Target, a HEPN domain-containing protein from Methanobacteriaceae: MEALNVGRENLTSSKLLFEKDQYRDSITMSYFAMHSSAMALFHDYDGFIKSHDGVLRLLSKCVKNGKFSRKSYGYLYDARGLRNKASYDFSAVFSRELAEELISEAEEFIEEVESRV

Starting design, a 76-residue minibinder: NNVDISGFSPRARPIVDRARRLIRRARRADPDGRILLRREIRKQADALQAINDAAGDGRLAPAIDAIYDRIDELHQ

The site is mostly helical. One stretch of the target, from Arg70 to Lys85, presents three tyrosines, the acidic Asp78 and a small nonpolar patch at Gly81 and Leu82. Another supplies Leu98, Glu101, Leu102 and Glu105, and a loop adds Asp89. The binder meets this surface with its second and third helices.

Structures and outcomes alike are computed, so every verdict rests on a prediction, not a measurement. Each step mutates the baseline, the best design so far, and is compared with it.

## Step 1: Lys43 to Glu

Binder Lys43, on helix 2, forms a salt bridge with target Glu101. When it becomes Glu, contact with the target is predicted to weaken sharply. The variant has no reliable bound structure. The likely cause is charge reversal, which turns an attraction into a repulsion. Lys43 stays.

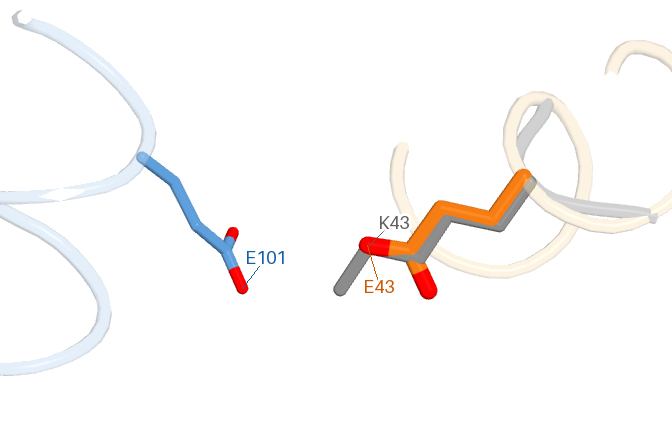
Lys43 to Glu, overlaid on the baseline's pose near target Glu101, with the old side chain gray, the new one orange and the target's residues blue. Throughout, dashed lines are the polar contacts of just the one model drawn; the text counts only contacts that most of the models share.

## Step 2: Lys43 to Tyr

The same lysine, still paired with target Glu101, now gives way to an uncharged aromatic residue. For predicted binding, this mutation is detrimental. Tyr43 finds no lasting partner on the target. Together, the two variants suggest that losing the positive charge is costly and reversing it is costlier. The baseline is unchanged.

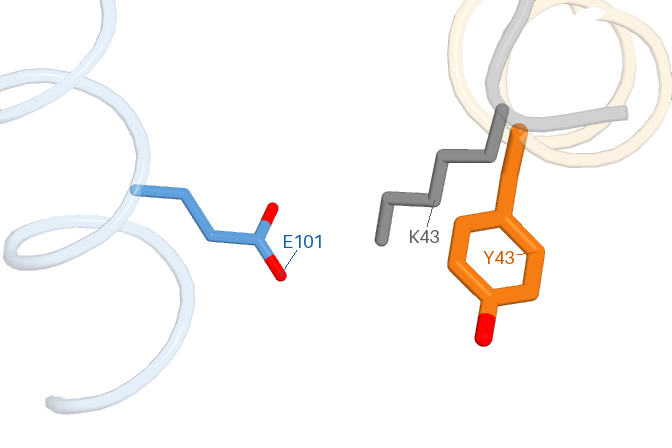
Lys43 to Tyr, shown with target Glu101.

## Step 3: Asp17 to Arg and Asp72 to Ala

Binder Asp17, on helix 1, has no regular contact with the target, while Asp72, on helix 3, forms a salt bridge with target Arg70. With both mutations, the binder is expected to bind more strongly.

Neither new residue holds a contact, and target Arg70 also loses its salt bridge with binder Asp69 and its backbone hydrogen bond with binder Tyr68. These losses do not explain the gain. Making the binder less negative may suit the site's acidic residues, but neither mutation can be credited alone. Both enter the baseline.

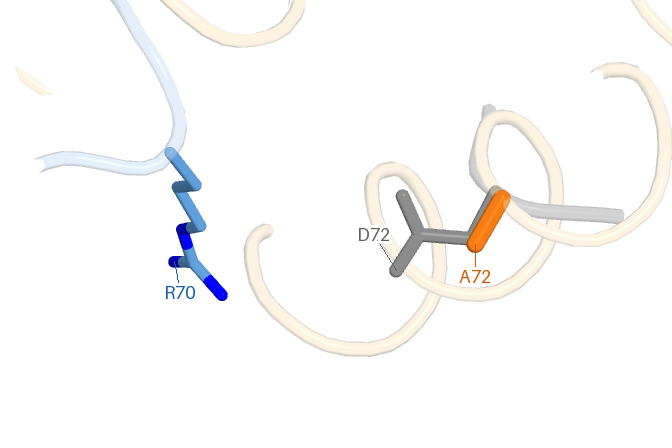
Asp72 to Ala, shown with target Arg70.

## Step 4: Arg42 to Lys and Asp46 to Gln

On binder helix 2, Arg42 rests against target Tyr75 and forms salt bridges with Asp78 and Glu105, while Asp46 only grazes target Lys71. The pair of mutations greatly weakens predicted binding, and no trustworthy complex emerges. Lysine keeps the charge but lacks arginine's broad guanidinium group, which may be needed to span two carboxylates. The loss of Asp46 could also contribute. Neither mutation is kept.

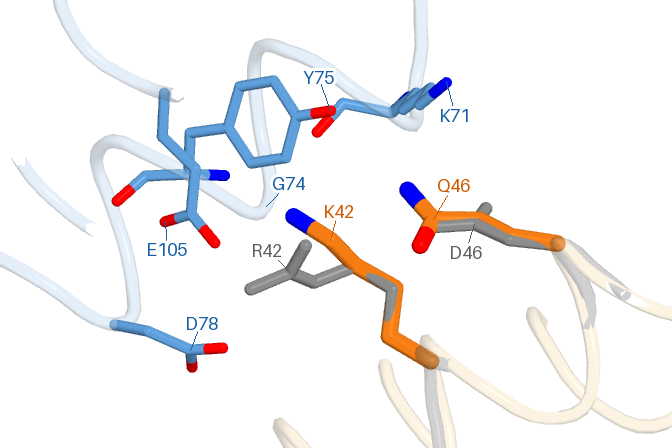
Arg42 to Lys and Asp46 to Gln, overlaid on the baseline's pose with target Lys71, Tyr75, Asp78 and Glu105.

## Step 5: His75 to Arg

Binder His75, at the end of helix 3, lies against target Tyr73 and Tyr77 and makes a backbone hydrogen bond with Tyr77. Mutating it to Arg is expected to improve binding. The arginine keeps the same contacts, so the reason is uncertain, though its flat, charged tip may interact better with the aromatic rings than a mostly neutral histidine does. Arg75 joins the baseline.

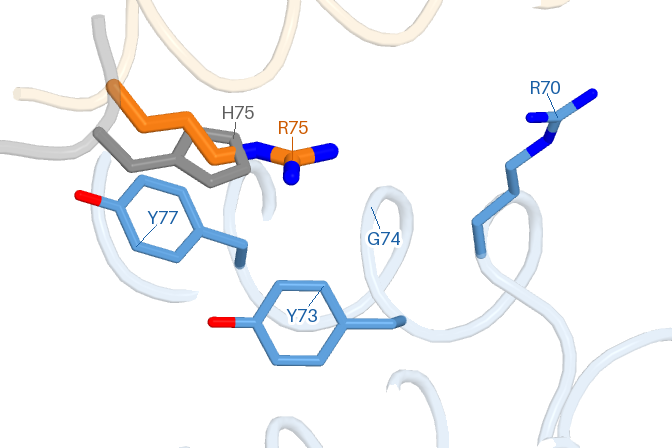
His75 to Arg, shown with target Arg70, Tyr73, Gly74 and Tyr77.

## Step 6: Arg42 to Tyr

In this baseline, binder Arg42 touches target Tyr75 and pairs with Glu105. Here a tyrosine lowers computed binding steeply. The ring settles against target Gly74, and both earlier contacts disappear. As with the lysine variant, the result fits a position that needs arginine's combination of charge, reach and shape. Arg42 remains.

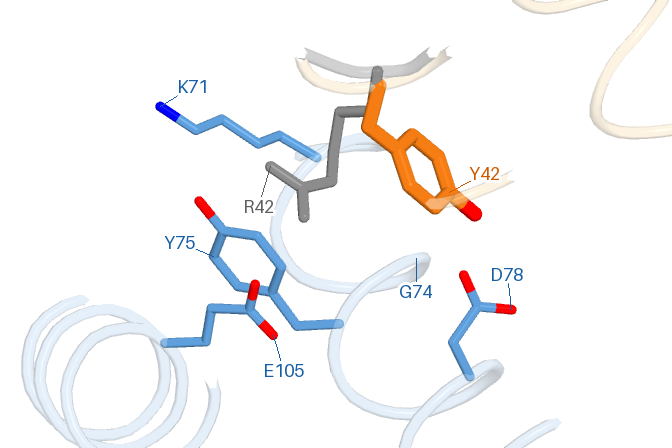
Arg42 to Tyr, shown with target Lys71, Gly74, Tyr75, Asp78 and Glu105.

## Step 7: Ile35 to Leu

Binder Ile35, on helix 2, sits against target Asp78, Gly81 and Leu82. When it is replaced by Leu, contact with the target should weaken considerably, according to the prediction.

Leu35 still reaches Gly81 and Leu82, but not Asp78. Farther off, binder Asp46 loses a salt bridge with target Lys71, and binder Arg75 loses its contact with target Tyr73 and its backbone hydrogen bond with Tyr77. Leucine is the same size as isoleucine but branches farther from the backbone, which may shift how the whole binder sits. Ile35 is retained.

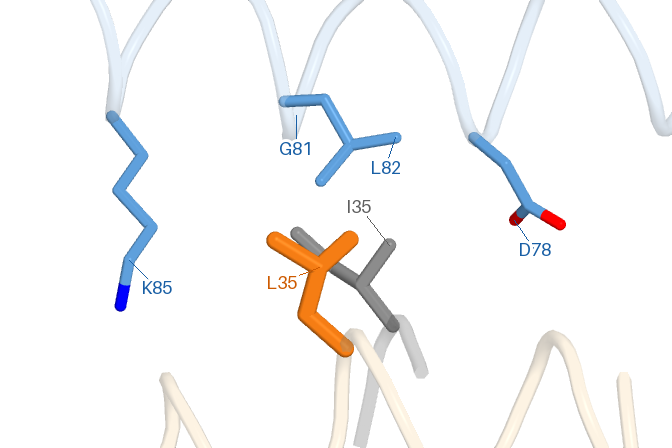
Ile35 to Leu, shown with target Asp78, Gly81, Leu82 and Lys85.

## Step 8: Arg38 to Lys

Binder Arg38, on helix 2, leans on target Tyr77 and forms a salt bridge with Asp78. For modelled binding, the mutation to Lys is highly detrimental.

Lys38 touches Tyr77 and hydrogen-bonds to it, but leaves Asp78, which binder Arg39 now pairs with. Binder Arg42 gains contact with target Gly74 and Asp78. Meanwhile, binder Asp32, Asp46 and Arg75 lose contacts with target Lys85, Lys71 and Tyr73, respectively. Positive charge alone seems insufficient to hold the interface in its earlier arrangement. The mutation is dropped.

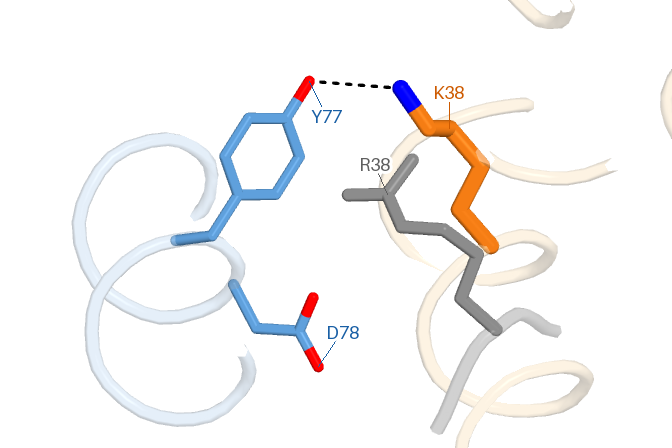
Arg38 to Lys, shown with target Tyr77 and Asp78.

## Step 9: Leu36 to Phe and Arg39 to Gly

Both binder residues lie on helix 2 and touch target Leu98. Arg39 also rests against target Asp78 and forms salt bridges with Glu101 and Glu105. Mutated at both positions, the binder is predicted to bind far less strongly, and its placement becomes uncertain. Glycine removes a long side chain and tends to destabilize helices, while phenylalanine may crowd Leu98. Either could be responsible, and both are discarded.

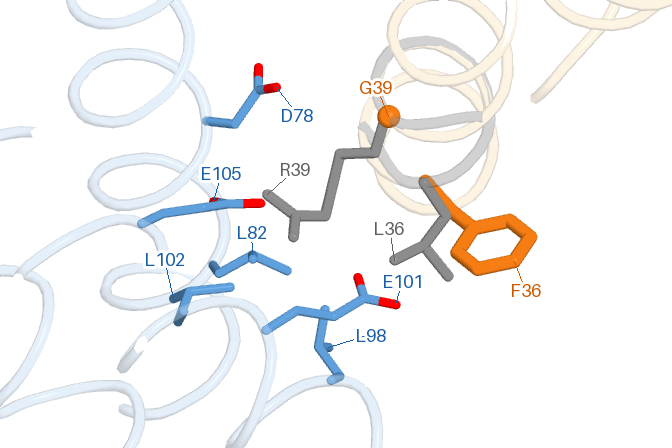
Leu36 to Phe and Arg39 to Gly, overlaid on the baseline's pose with target Asp78, Leu82, Leu98, Glu101 and Glu105.

## Step 10: Arg39 to Met

This mutation affects only binder Arg39, with its salt bridges to target Glu101 and Glu105 and its packing against Asp78 and Leu98. Methionine here strengthens predicted binding.

The salt bridges go, but Met39 fits against Asp78, Leu98 and Glu101. Binder Arg38 gains packing with target Asp78, and binder Arg42 with target Lys71, although binder Glu40 now lies near the like-charged target Glu101. Position 39 probably benefits more from a long side chain that fills the space beside Leu98 than from a charge, which is also consistent with the glycine variant. Met39 is carried forward.

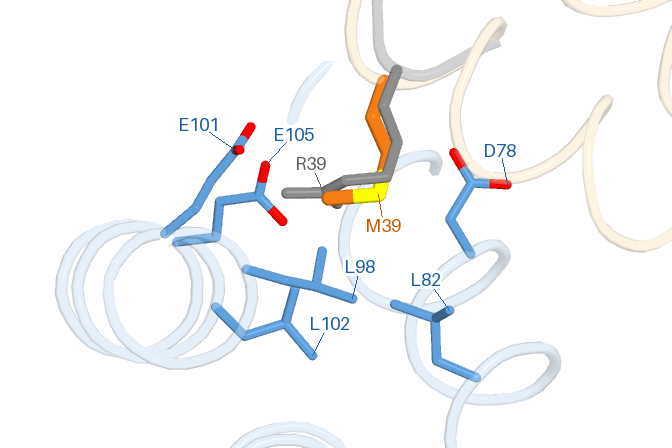
Arg39 to Met, shown with target Asp78, Leu82, Leu98, Glu101, Leu102 and Glu105.

## Step 11: Asp32 to Glu

Binder Asp32, at the start of helix 2, touches target Lys85 and forms a salt bridge with it, close to the negatively charged target Asp89. The mutation to Glu is expected to weaken binding severely. No dependable bound structure is found. The extra methylene may carry the charge past Lys85 and toward Asp89, or glutamate may simply start the helix less well. Asp32 stays.

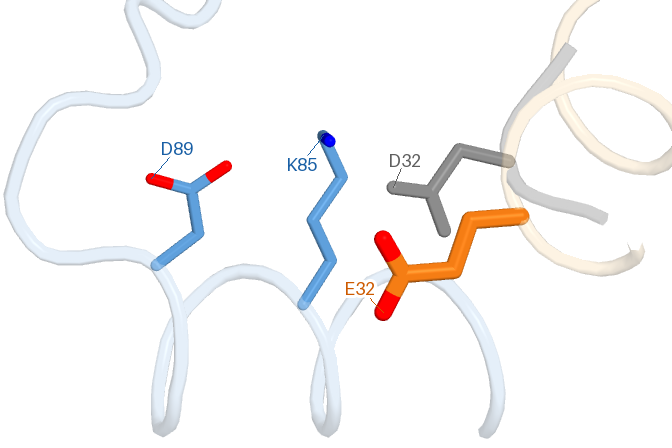
Asp32 to Glu, shown with target Lys85 and Asp89.

## Step 12: Arg38 to Met

Binder Arg38 now both packs against target Asp78 and pairs with its charge. Here methionine lowers predicted binding.

Met38 merely brushes Asp78. Binder Ile35 loses contact with that residue, and binder Asp46 replaces Arg42 against target Lys71. Binder Glu40 no longer sits near target Glu101, but this is evidently not enough to compensate. Both Lys and Met forfeit the salt bridge from position 38 to Asp78, which suggests that it matters. The baseline keeps Arg38.

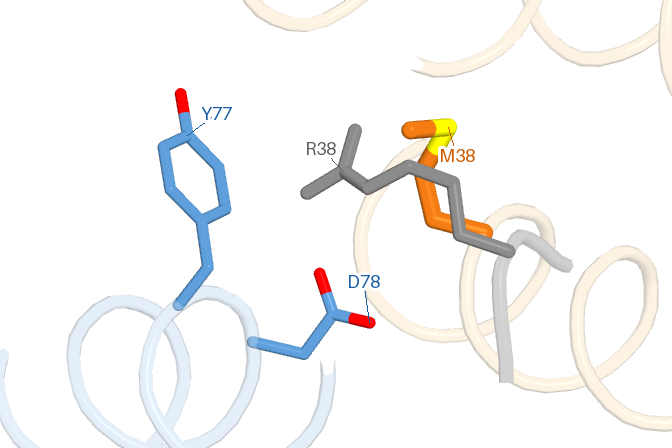
Arg38 to Met, shown with target Tyr77 and Asp78.

## Step 13: Asp65 to Asn

Binder Asp65, on helix 3, forms a salt bridge with target Arg70. When it becomes Asn, predicted binding stays about the same. Asn65 hydrogen-bonds to Arg70, so a neutral polar group of similar size appears able to stand in for the acid. With no clear gain, the baseline keeps Asp65.

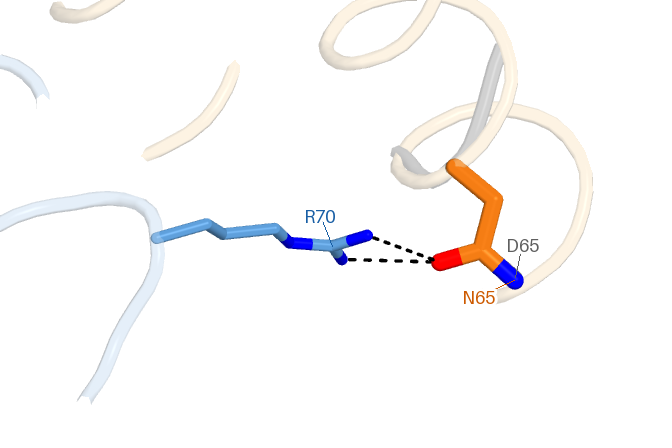
Asp65 to Asn, shown with target Arg70.

## Step 14: Ile67 to Thr

Binder Ile67 is on helix 3 but has no consistent contact with the target. For computed binding, the mutation to Thr is essentially neutral. Thr67 makes no such contact either, and the smaller, more polar side chain presumably leaves the binding face intact. It is not adopted.

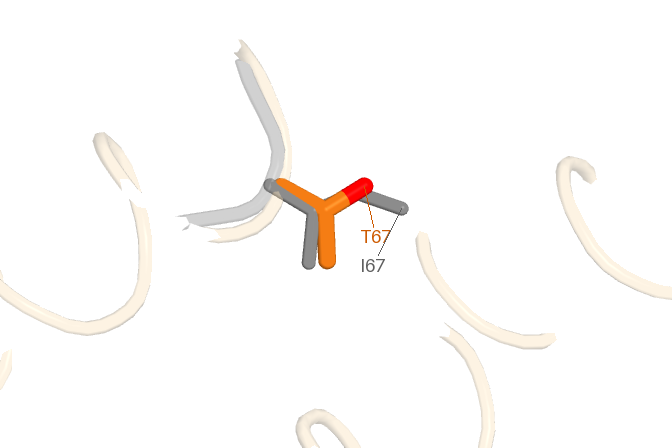
Ile67 to Thr, with no target residue close enough to be drawn.

## Step 15: Asp65 to Trp

Binder Asp65, the salt-bridge partner of target Arg70, is now exchanged for the largest aromatic residue. The variant is predicted to bind much less strongly and cannot be placed reliably on the target. Since Asn is tolerated, lost charge alone is an unlikely cause. More probably, the bulky ring does not fit where a small polar group meets Arg70. The baseline stands.

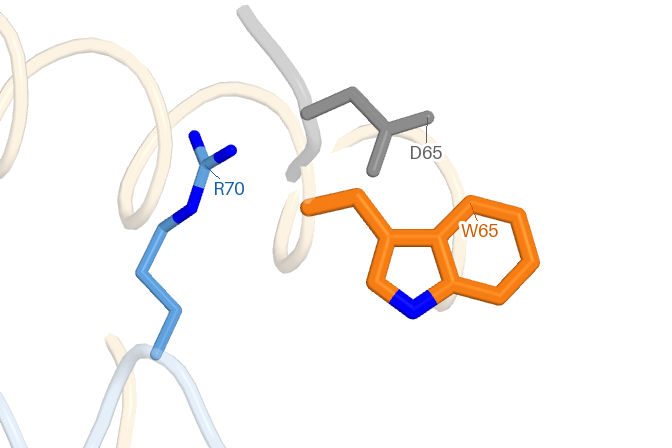
Asp65 to Trp, shown with target Arg70.

## Step 16: Arg25 to Gln

Binder Arg25, on helix 1, makes no sustained contact with the target. The mutation to Gln leaves predicted binding much as it is. Gln25 also stays clear of the interface, suggesting that this particular charge matters little. Arg25 remains in the baseline.

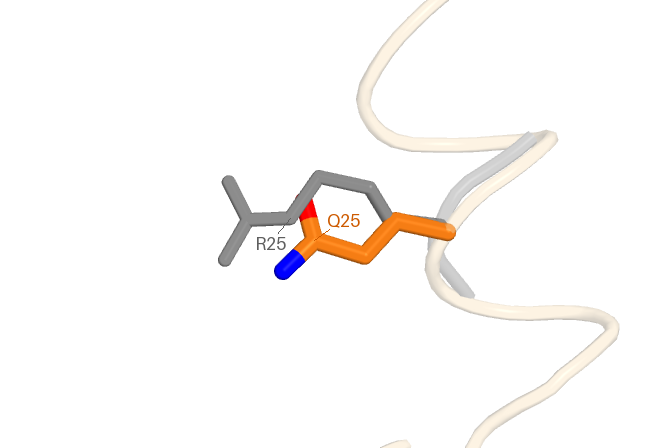
Arg25 to Gln, with no target residue near enough to be shown.

## Step 17: Ile64 to Val and Asp65 to Lys

On binder helix 3, Ile64 lightly touches target Arg70, and Asp65 forms a salt bridge with it. Together the mutations are expected to weaken binding greatly. The prediction yields no credible complex. Lysine would put a long, positive side chain beside Arg70, a plausible source of repulsion, though a contribution from Val64 cannot be excluded. Neither is kept.

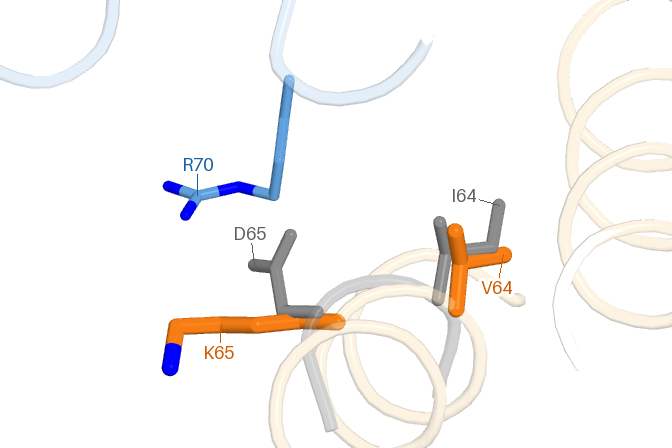
Ile64 to Val and Asp65 to Lys, overlaid on the baseline's pose with target Arg70.

## The best design

The best design is the baseline from step 10, carrying Asp17 to Arg, Arg39 to Met, Asp72 to Ala and His75 to Arg. Its predicted binding is far better than the starting design's, and its interface is modelled with confidence.

Final sequence: NNVDISGFSPRARPIVRRARRLIRRARRADPDGRILLRMEIRKQADALQAINDAAGDGRLAPAIDAIYDRIAELRQ

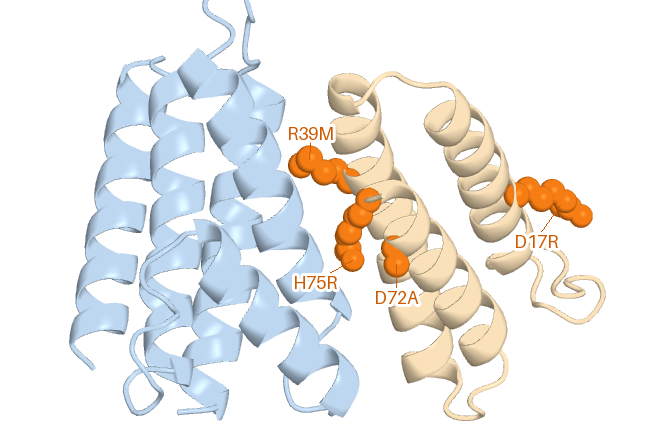
The whole final complex, with the target pale blue, the binder pale orange and the side chains that differ from the start as orange spheres.

## What this target wants

The predictions favor an interface carried by binder helix 2. Its polar contacts call for Arg38 at target Asp78, Arg42 between target Asp78 and Glu105, a positive Lys43 facing target Glu101, and the short Asp32 at target Lys85. Between them, nonpolar side chains suit the site: Ile35 over target Gly81 and Leu82, and Met39 beside target Leu98, which binder Leu36 also touches.

On binder helix 3, the predictions favor Arg75 against target Tyr73 and Tyr77, and a small polar residue, Asp or Asn, at position 65 facing target Arg70. Not every salt bridge needs preserving, since those of binder Arg39 and Asp72 are lost in variants with better predicted binding.

The predictions argue against an acid or tyrosine at binder position 43, tyrosine at 42, methionine at 38, and bulk or probably positive charge at 65. They also warn against assuming that similar residues are interchangeable on helix 2, where Asp32 to Glu, Ile35 to Leu and Arg38 to Lys each carry a large computed cost.